Fitting an antibody Fv to an acidic face of an OsmC-like protein

A surface crowded with carboxylates is an awkward one to bind, because each charge that gets covered gives up water and needs a partner in return. This site on an OsmC-like protein from Bacillales poses that problem across several strands and their neighbouring helices, where acidic side chains mingle with hydrophobic, polar and a few basic ones.

The target sequence is: MKYTINKDSVTTDTTFGNLSVSTNEEEGYRPFQLFIASLAGCSGTLLRTILTKKRMDVAHMELEADYVRNPDRANRIEEIHFTALVKTGNTLTEKQAERISQLVLTNCGMIQSVISSIEITFKIQMVDE

The starting Fv is: VH: QVQLQESGPGLVKPSETLSLTCTVSGFPVGSRFLHWVRQAPGKGLEWLGVIFTSGSPDYNTPFTSRLTISVDTSKNQFSLKLSSVTAADTAVYYCARRDIGYLDHWGQGTLVTVSS VL: EIVLTQSPDFQSVTPKEKVTITCRASQSITDRLHWYQQKPDQSPKLLIKHASTLHSGIPSRFSGSGSGTDFTLTINSLEAEDAATYYCQQSYLYSFTFGQGTKLEIK

Predicted complex (target, then binder):
Amino acid sequence: MKYTINKDSVTTDTTFGNLSVSTNEEEGYRPFQLFIASLAGCSGTLLRTILTKKRMDVAHMELEADYVRNPDRANRIEEIHFTALVKTGNTLTEKQAERISQLVLTNCGMIQSVISSIEITFKIQMVDE
Amino acid sequence: QVQLQESGPGLVKPSETLSLTCTVSGFPVGSRFLHWVRQAPGKGLEWLGVIFTSGSPDYNTPFTSRLTISVDTSKNQFSLKLSSVTAADTAVYYCARRDIGYLDHWGQGTLVTVSS
Amino acid sequence: EIVLTQSPDFQSVTPKEKVTITCRASQSITDRLHWYQQKPDQSPKLLIKHASTLHSGIPSRFSGSGSGTDFTLTINSLEAEDAATYYCQQSYLYSFTFGQGTKLEIK
Repeated sequence: MKYTINKDSVTTDTTFGNLSVSTNEEEGYRPFQLFIASLAGCSGTLLRTILTKKRMDVAHMELEADYVRNPDRANRIEEIHFTALVKTGNTLTEKQAERISQLVLTNCGMIQSVISSIEITFKIQMVDE
Repeated sequence: QVQLQESGPGLVKPSETLSLTCTVSGFPVGSRFLHWVRQAPGKGLEWLGVIFTSGSPDYNTPFTSRLTISVDTSKNQFSLKLSSVTAADTAVYYCARRDIGYLDHWGQGTLVTVSS
Repeated sequence: EIVLTQSPDFQSVTPKEKVTITCRASQSITDRLHWYQQKPDQSPKLLIKHASTLHSGIPSRFSGSGSGTDFTLTINSLEAEDAATYYCQQSYLYSFTFGQGTKLEIK
């Protein structure tokens, strides 16, 4: 994959479109935002797949990321906690939700790529609709 | 130098709300995941809950209906409120800072007694 | 919920002996297991993080081992100041749990 380093951005063409990365939010996505987005997209897609295989009638899903960065180590990300809010007509028990959370953690390729460097936890919060 | 210190009333009447504050120094309260842990006299450690960097909390299951954890960034503090207390809630209450899964800095603890 | 079961609950020990405390998890928690020491009327103190990493400032007579479900804290050549209660804690889930504790007393 080829990236062009411009004056105010780093750009590449993907099959989906042009991607612009920049520390200036008017010129592109911040590197940090794309890093979190990769983890959220991977884990969120996997969560939806698991719930679909369980035949859940999911009305809405949201994913929130809480993170800790260390200014003394180049603002590296040290911890991330994901909370998935799932609105469904069927409910899971707390035990079932915990089991699915563990499946997401262990089977998300992007999370597993960084799991030795970043403490990552994942919670599913079920809401009746 | 990271420090945490609990404060609040040492005596609370049954059915009332236990309210504690943790004052932190050496780091901004919104920059870390922060925890409350308690210990009944002669008993083991019991995890109560966490507040994340967004200000969103999460609680140990038995406490979800009674427990509120919140943050005040202007005072560099986070707090615990436990409603409808009984004698079973008598304990030493600790605030603690999380660092990569473990609790590396703890407050000195404060005893709260629930008694008529 | 991940239950941590420590063994033994209590042990009376002689100085300079080797002491072993175990912690068993109800499911695999990888290396997300931490050990604390608590002396009477004191806050818990971190000893071992991530199963086997000695925390800064902790004497080298303390060591930890294990992964998955079975973990061990070892004190080589026990000293009188090591009389305390020891706890394991898991961080595999955001909802932490602690073992029930192991109390060490000096004979």

Binder residues are marked VH or VL, and numbering runs sequentially along each chain rather than by an antibody scheme. All structures and changes in binding described here are computed, not measured. Each step makes one or more swaps in the current lead, which at first is the starting Fv.

1. The first step is VH F33Y + S56P. VH Phe33, in CDR-H1, rests against target Asp66, Tyr67, Val68, Glu79 and His81, while VH Ser56, in CDR-H2, only grazes target Glu64. The variant is predicted to bind far worse and cannot be placed reliably on the target. The added hydroxyl may crowd a close fit, or proline may distort its loop.

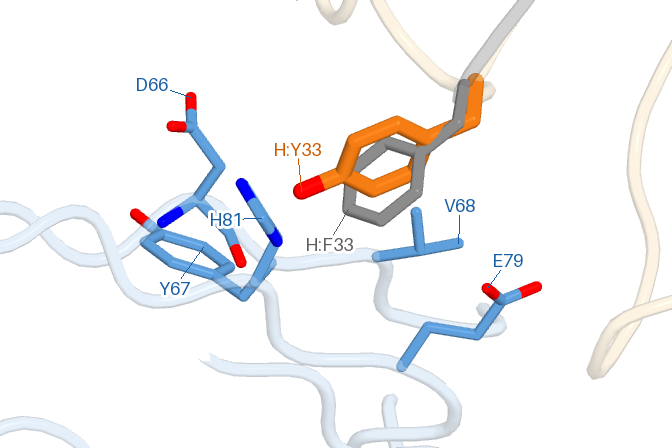
VH F33Y is overlaid on the lead's pose near target Asp66, Val68 and His81, with the old side chain gray, the new one orange and target residues blue. Throughout, dashed lines are the polar contacts of just the one model drawn; a bond that most other predictions lack is treated as absent in the text.

2. VL R32Y replaces a CDR-L1 arginine that lies against target Glu119 and forms a salt bridge with it. Predicted affinity is much lower, and no dependable binding geometry emerges. Tyrosine can donate a hydrogen bond but has no positive charge, so the lost ion pair is a plausible cause.

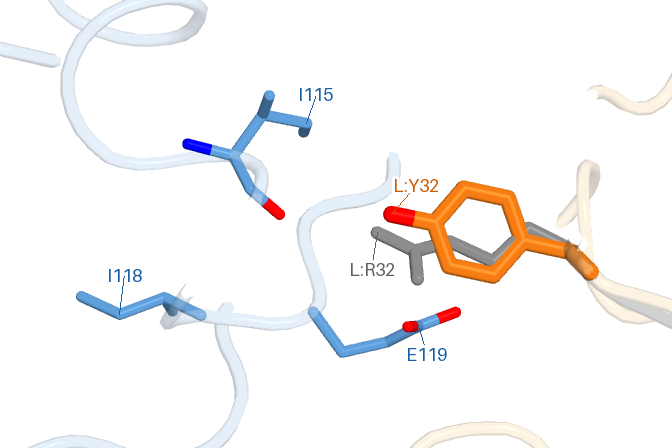
VL R32Y is overlaid on the lead's pose beside target Ile115, Ile118 and Glu119.

3. VH T53R + S56K puts two basic residues into CDR-H2. VH Thr53 hydrogen-bonds to the backbone of target Tyr67, and VH Ser56 sits at the fringe near target Glu64. The pair scores far below the current lead, with its placement uncertain. Positive charge might seem suited to an acidic site, but arginine may be too long to stand in for a threonine so near the target's backbone. The lysine could also contribute.

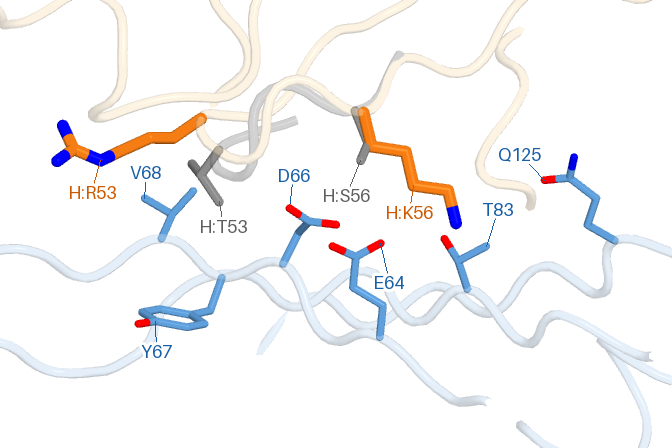
VH T53R + S56K is superposed on the lead's pose near target Glu64, Asp66 and Tyr67.

4. VH F52T + VL Y94D changes two aromatic residues that meet target His81. VH Phe52 also touches target Asp66, and VL Tyr94, in CDR-L3, leans on and hydrogen-bonds to target Lys123. These swaps are predicted to weaken binding greatly, leaving no trustworthy model of the complex. Removing both rings probably sacrifices packing, and aspartate brings another negative charge to an acidic surface.

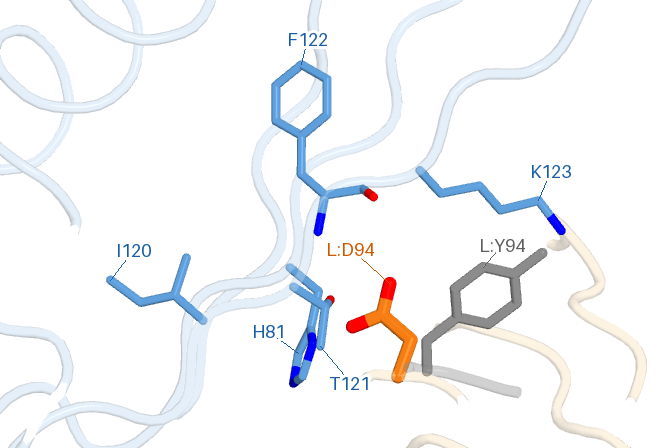
VL Y94D is shown with target His81, Thr121 and Lys123.

5. VH F33Y + VL Y94R adds a hydroxyl to the ring lying across the target's strands and replaces the tyrosine at target His81 and Lys123. The result scores far below the current lead, and its contacts cannot be assigned. Arginine might be repelled by target Lys123, although the swap shared with step 1 is also suspect.

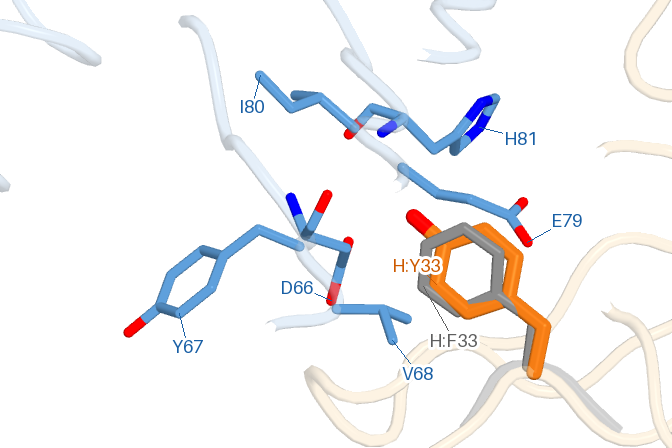
VH F33Y is superposed on the lead's pose among target Asp66, Val68, Glu79 and His81.

6. VH S54D + R98K alters two polar contacts. VH Ser54 hydrogen-bonds to target Asp66 through both backbone and side chain, and VH Arg98, in CDR-H3, makes a salt bridge with target Glu79. Predicted affinity is far lower, with no settled pose. The new aspartate would probably repel target Asp66, and lysine, though still positive, may not reproduce arginine's reach and geometry.

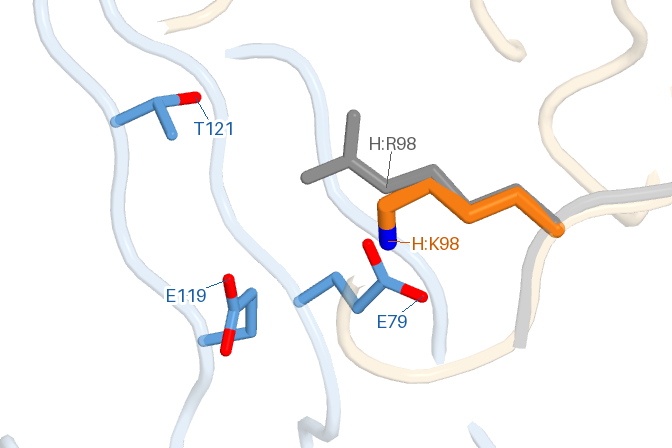
VH R98K is overlaid on the lead's pose near target Glu79, Glu119 and Thr121.

7. VH F33Y now comes alone, changing only the ring that contacts target Asp66, Tyr67, Val68, Glu79 and His81. It is predicted to bind far worse, again without a reliable pose. A single hydroxyl is thus enough, and could account for steps 1 and 5 as well. It probably either lacks room or is buried without a good partner.

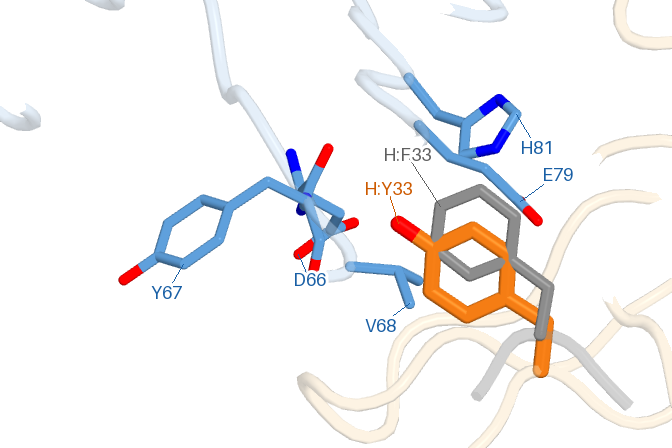
VH F33Y is shown against target Asp66, Tyr67, Val68, Glu79 and His81.

8. VH F52Q + R98I exchanges the ring at target Asp66 and His81 for an amide, and the partner of target Glu79 for a hydrocarbon. The variant scores far below the current lead, and its docking is unresolved. Lost ring packing and an unpaired target carboxylate are both reasonable explanations.

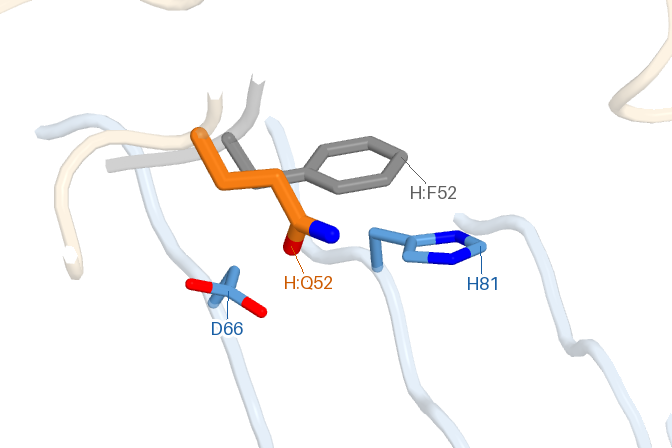
VH F52Q is superposed on the lead's pose beside target Asp66 and His81.

9. VH I100R changes a CDR-H3 isoleucine that touches target Glu78 and hydrogen-bonds through its own backbone to target Glu79. Predicted affinity is much higher, and the variant becomes the current lead. VH Arg100 keeps those contacts, adds a salt bridge to target Glu78 and reaches target Glu119. Elsewhere, VH Asp99 no longer sits close to the like-charged target Glu79, and VL Tyr94 loses its hydrogen bond to target Lys123. The gain probably comes from placing a cation among carboxylates where there had been only hydrocarbon.

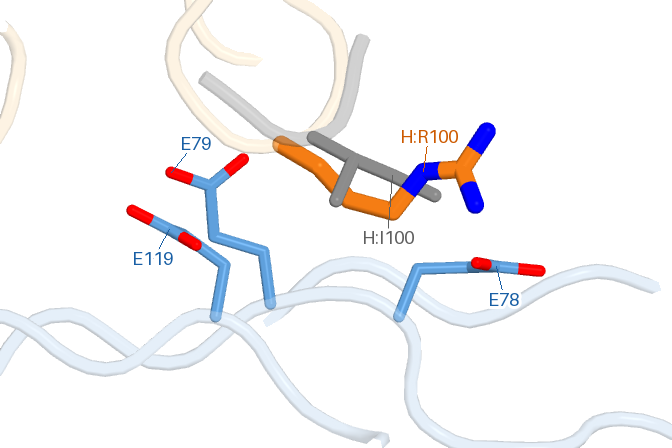
VH I100R is shown with target Glu78, Glu79 and Glu119.

10. In VH D58T + L103F, the CDR-H2 aspartate being replaced forms a salt bridge with target Lys123, whereas the CDR-H3 leucine has no persistent target contact. The pair is predicted to bind better, and both swaps are carried forward. VH Thr58 still touches target Lys123, VH Phe103 makes no lasting contact, and VL Tyr94 shifts from target His81 to Ser101. These contacts do not explain the gain, though they suggest that this salt bridge is dispensable.

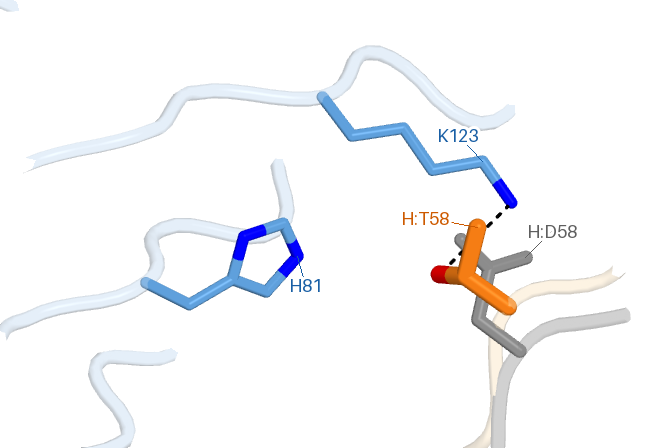
VH D58T is shown near target His81 and Lys123.

11. VH F33I + VL Y94F replaces the CDR-H1 ring on the target's strands and removes the hydroxyl from a tyrosine now touching target Glu98, Ser101 and Lys123. Predicted affinity is far lower, and no credible pose remains. Branched isoleucine may fail to cover the patch that flat phenylalanine spans, but the VL swap may share responsibility.

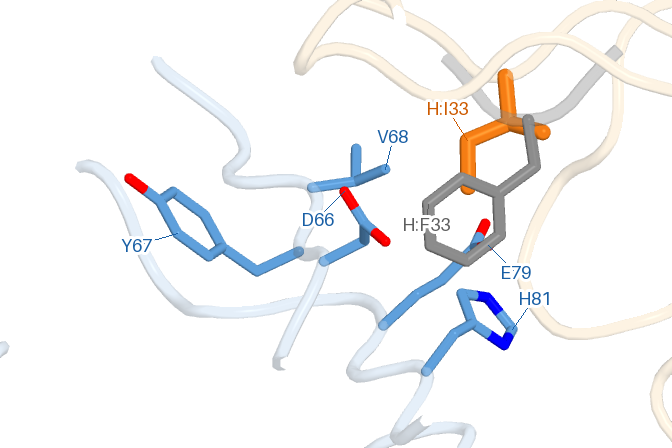
VH F33I is shown among target Asp66, Val68, Glu79 and His81.

12. VH R100Y replaces the arginine that pairs with target Glu78 and contacts target Glu79 and Glu119. The swap is predicted to weaken binding sharply, leaving the interface undefined. Lost charge probably matters, but since uncharged isoleucine supported a pose here, the bulky, rigid ring may also fit poorly.

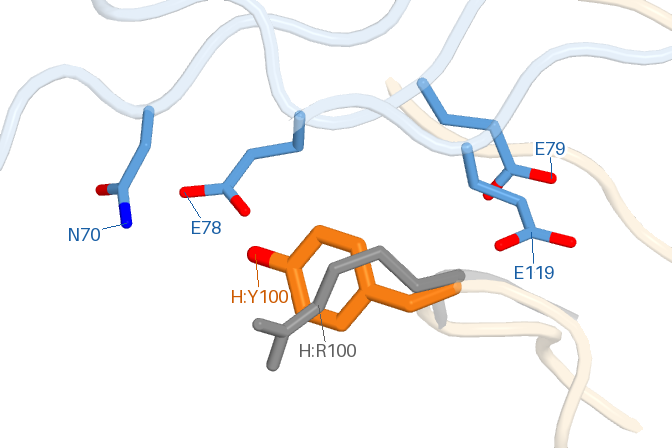
VH R100Y is overlaid on the lead's pose near target Glu78, Glu79 and Glu119.

13. VH D99K + VL R32K introduces a lysine in each chain. VH Asp99 lies near the like charge of target Glu78, while VL Arg32 pairs with target Glu119 and now hydrogen-bonds to the backbone of target Ile115. The variant scores about level with the current lead and is not kept. VL Lys32 retains the salt bridge but not the backbone bond, and VL His50 gains a hydrogen bond to target Glu119. VH Lys99 only brushes target Glu78 and Glu79, VH Arg100 loses its salt bridge, and VL Tyr94 leaves target Ser101. Gains and losses may simply cancel.

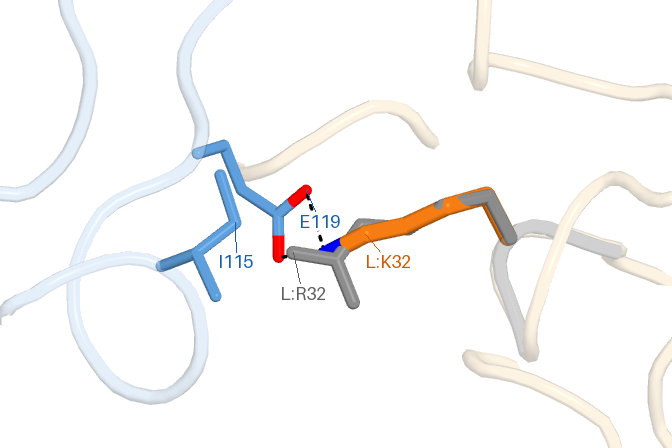
VL R32K is shown beside target Ile115 and Glu119.

14. VH D99Y + R100Y replaces both the aspartate near target Glu78 and the arginine paired with that glutamate. The variant is predicted to bind much worse, and its position on the target is uncertain. As step 12 suggests, the second swap could be sufficient, and removing the neighbouring negative charge does not rescue it.

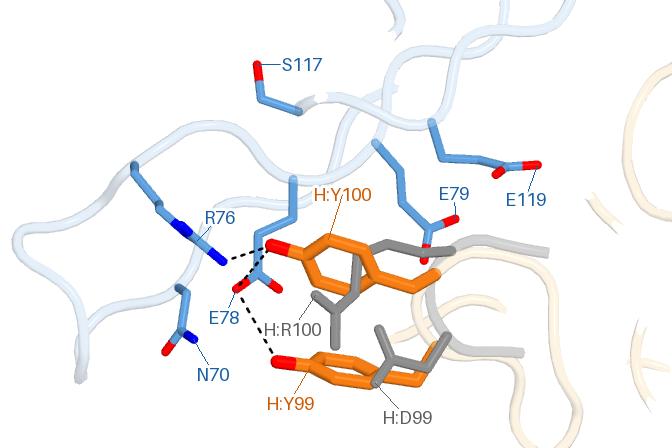
VH D99Y + R100Y is shown near target Arg76, Glu78, Glu79 and Glu119.

15. VH Y102S + VL Y92F changes a CDR-H3 tyrosine with no consistent target contact and a CDR-L3 tyrosine resting on target Gln102. The pair scores above the current lead and takes its place. VL Phe92 still meets target Gln102, and VH Ser102 makes no stable contact. VH Arg100 gains hydrogen bonds to the backbones of target Glu78 and Ser117, and VL His50 gains one to target Glu119. The benefit may be indirect, through a resettling of the loops, and cannot be assigned to either swap.

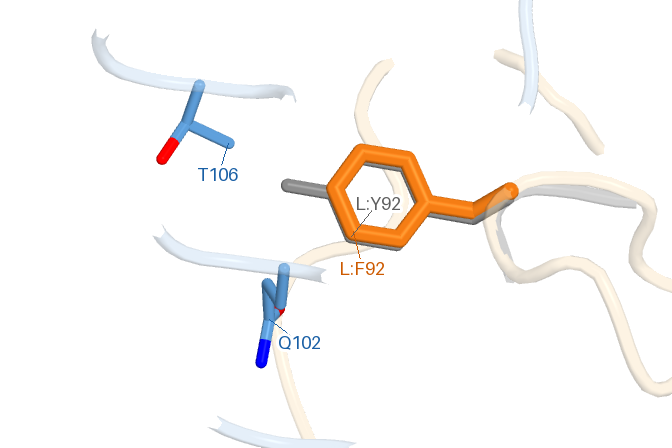
VL Y92F is shown with target Gln102 and Thr106.

16. VH R98Q + VL Y94F changes the arginine paired with target Glu79 and the tyrosine against target Ser101 and Lys123. Predicted affinity is much lower. VH Gln98 offers target Glu79 only a hydrogen bond, and VL Phe94 moves to target His81 and Thr121. In CDR-H2, VH Phe52, Thr53 and Thr58 lose contacts with target His81, Asp66 and Lys123, respectively. Either the missing charge or the shifted ring could be unsettling this region.

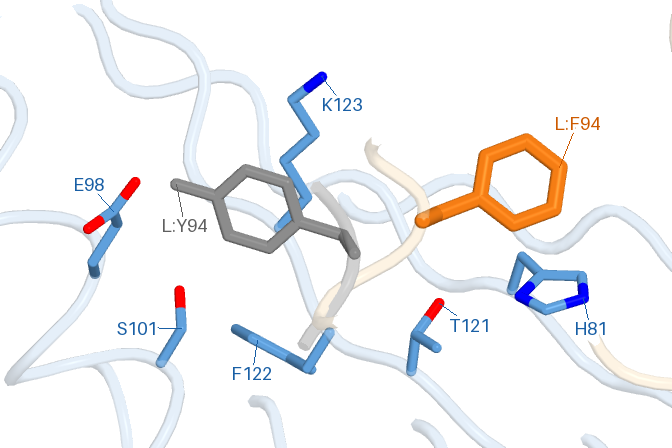
VL Y94F is shown among target His81, Ser101, Thr121 and Lys123.

17. VH F52W + R98T enlarges the ring at target Asp66 and His81 and shortens the side chain paired with target Glu79. The variant scores far below the current lead. VH Trp52 keeps the same neighbours, but VH Thr98 scarcely reaches target Glu79. Hydrogen bonds from VH Thr53 to target Asp66 and from VH Arg100 to the target's Glu78 backbone disappear, as does the contact between VH Thr58 and target Lys123. The lost salt bridge is a likely cause, though tryptophan's bulk may contribute.

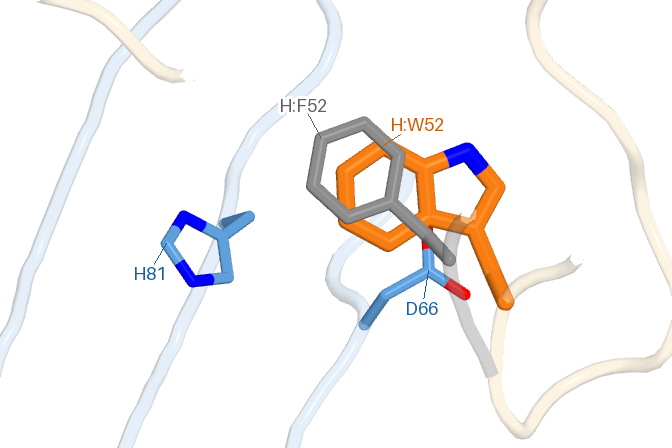
VH F52W is shown beside target Asp66 and His81.

The best design is the lead from step 15, carrying VH D58T + I100R + Y102S + L103F and VL Y92F. It is predicted to bind far better than the starting Fv, and its interface is modelled with confidence.

Its sequence is: VH: QVQLQESGPGLVKPSETLSLTCTVSGFPVGSRFLHWVRQAPGKGLEWLGVIFTSGSPTYNTPFTSRLTISVDTSKNQFSLKLSSVTAADTAVYYCARRDRGSFDHWGQGTLVTVSS VL: EIVLTQSPDFQSVTPKEKVTITCRASQSITDRLHWYQQKPDQSPKLLIKHASTLHSGIPSRFSGSGSGTDFTLTINSLEAEDAATYYCQQSFLYSFTFGQGTKLEIK

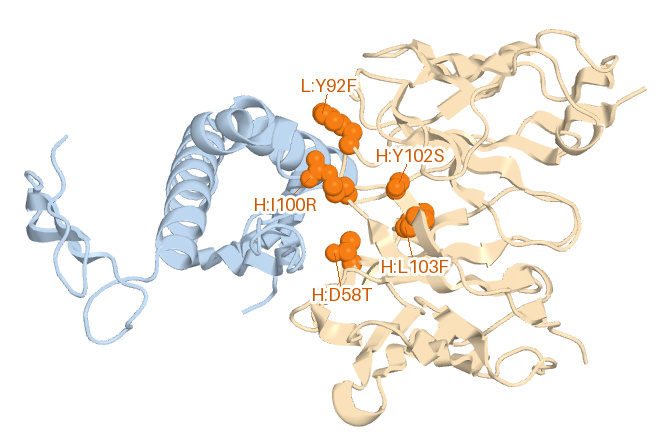
The final complex is shown with the target pale blue, the binder pale orange and the side chains that differ from the start as orange spheres.

For this target, the predictions favor positive charges that reach particular carboxylates: VH Arg100 at target Glu78, VH Arg98 at target Glu79 and VL Arg32 at target Glu119. Single swaps support VH Arg100 and VL Arg32, although lysine may serve for the latter. Every replacement of VH Arg98 fares poorly, but always alongside another swap. Positive charge added elsewhere brings no predicted gain in the combinations tried.

The predictions also favor phenylalanine at VH position 33, against the target's strands. With less certainty, they favor keeping the rings of VH Phe52 and VL Tyr94, and the small hydrogen-bonding VH Thr53 and Ser54 beside target Asp66. Neither an acid at VH position 58 nor a hydroxyl at VL position 92 appears necessary. The clearest thing to avoid is tyrosine at VH 33, VH 100 or VL 32, where it seems to spoil a close fit or displace a well-placed charge.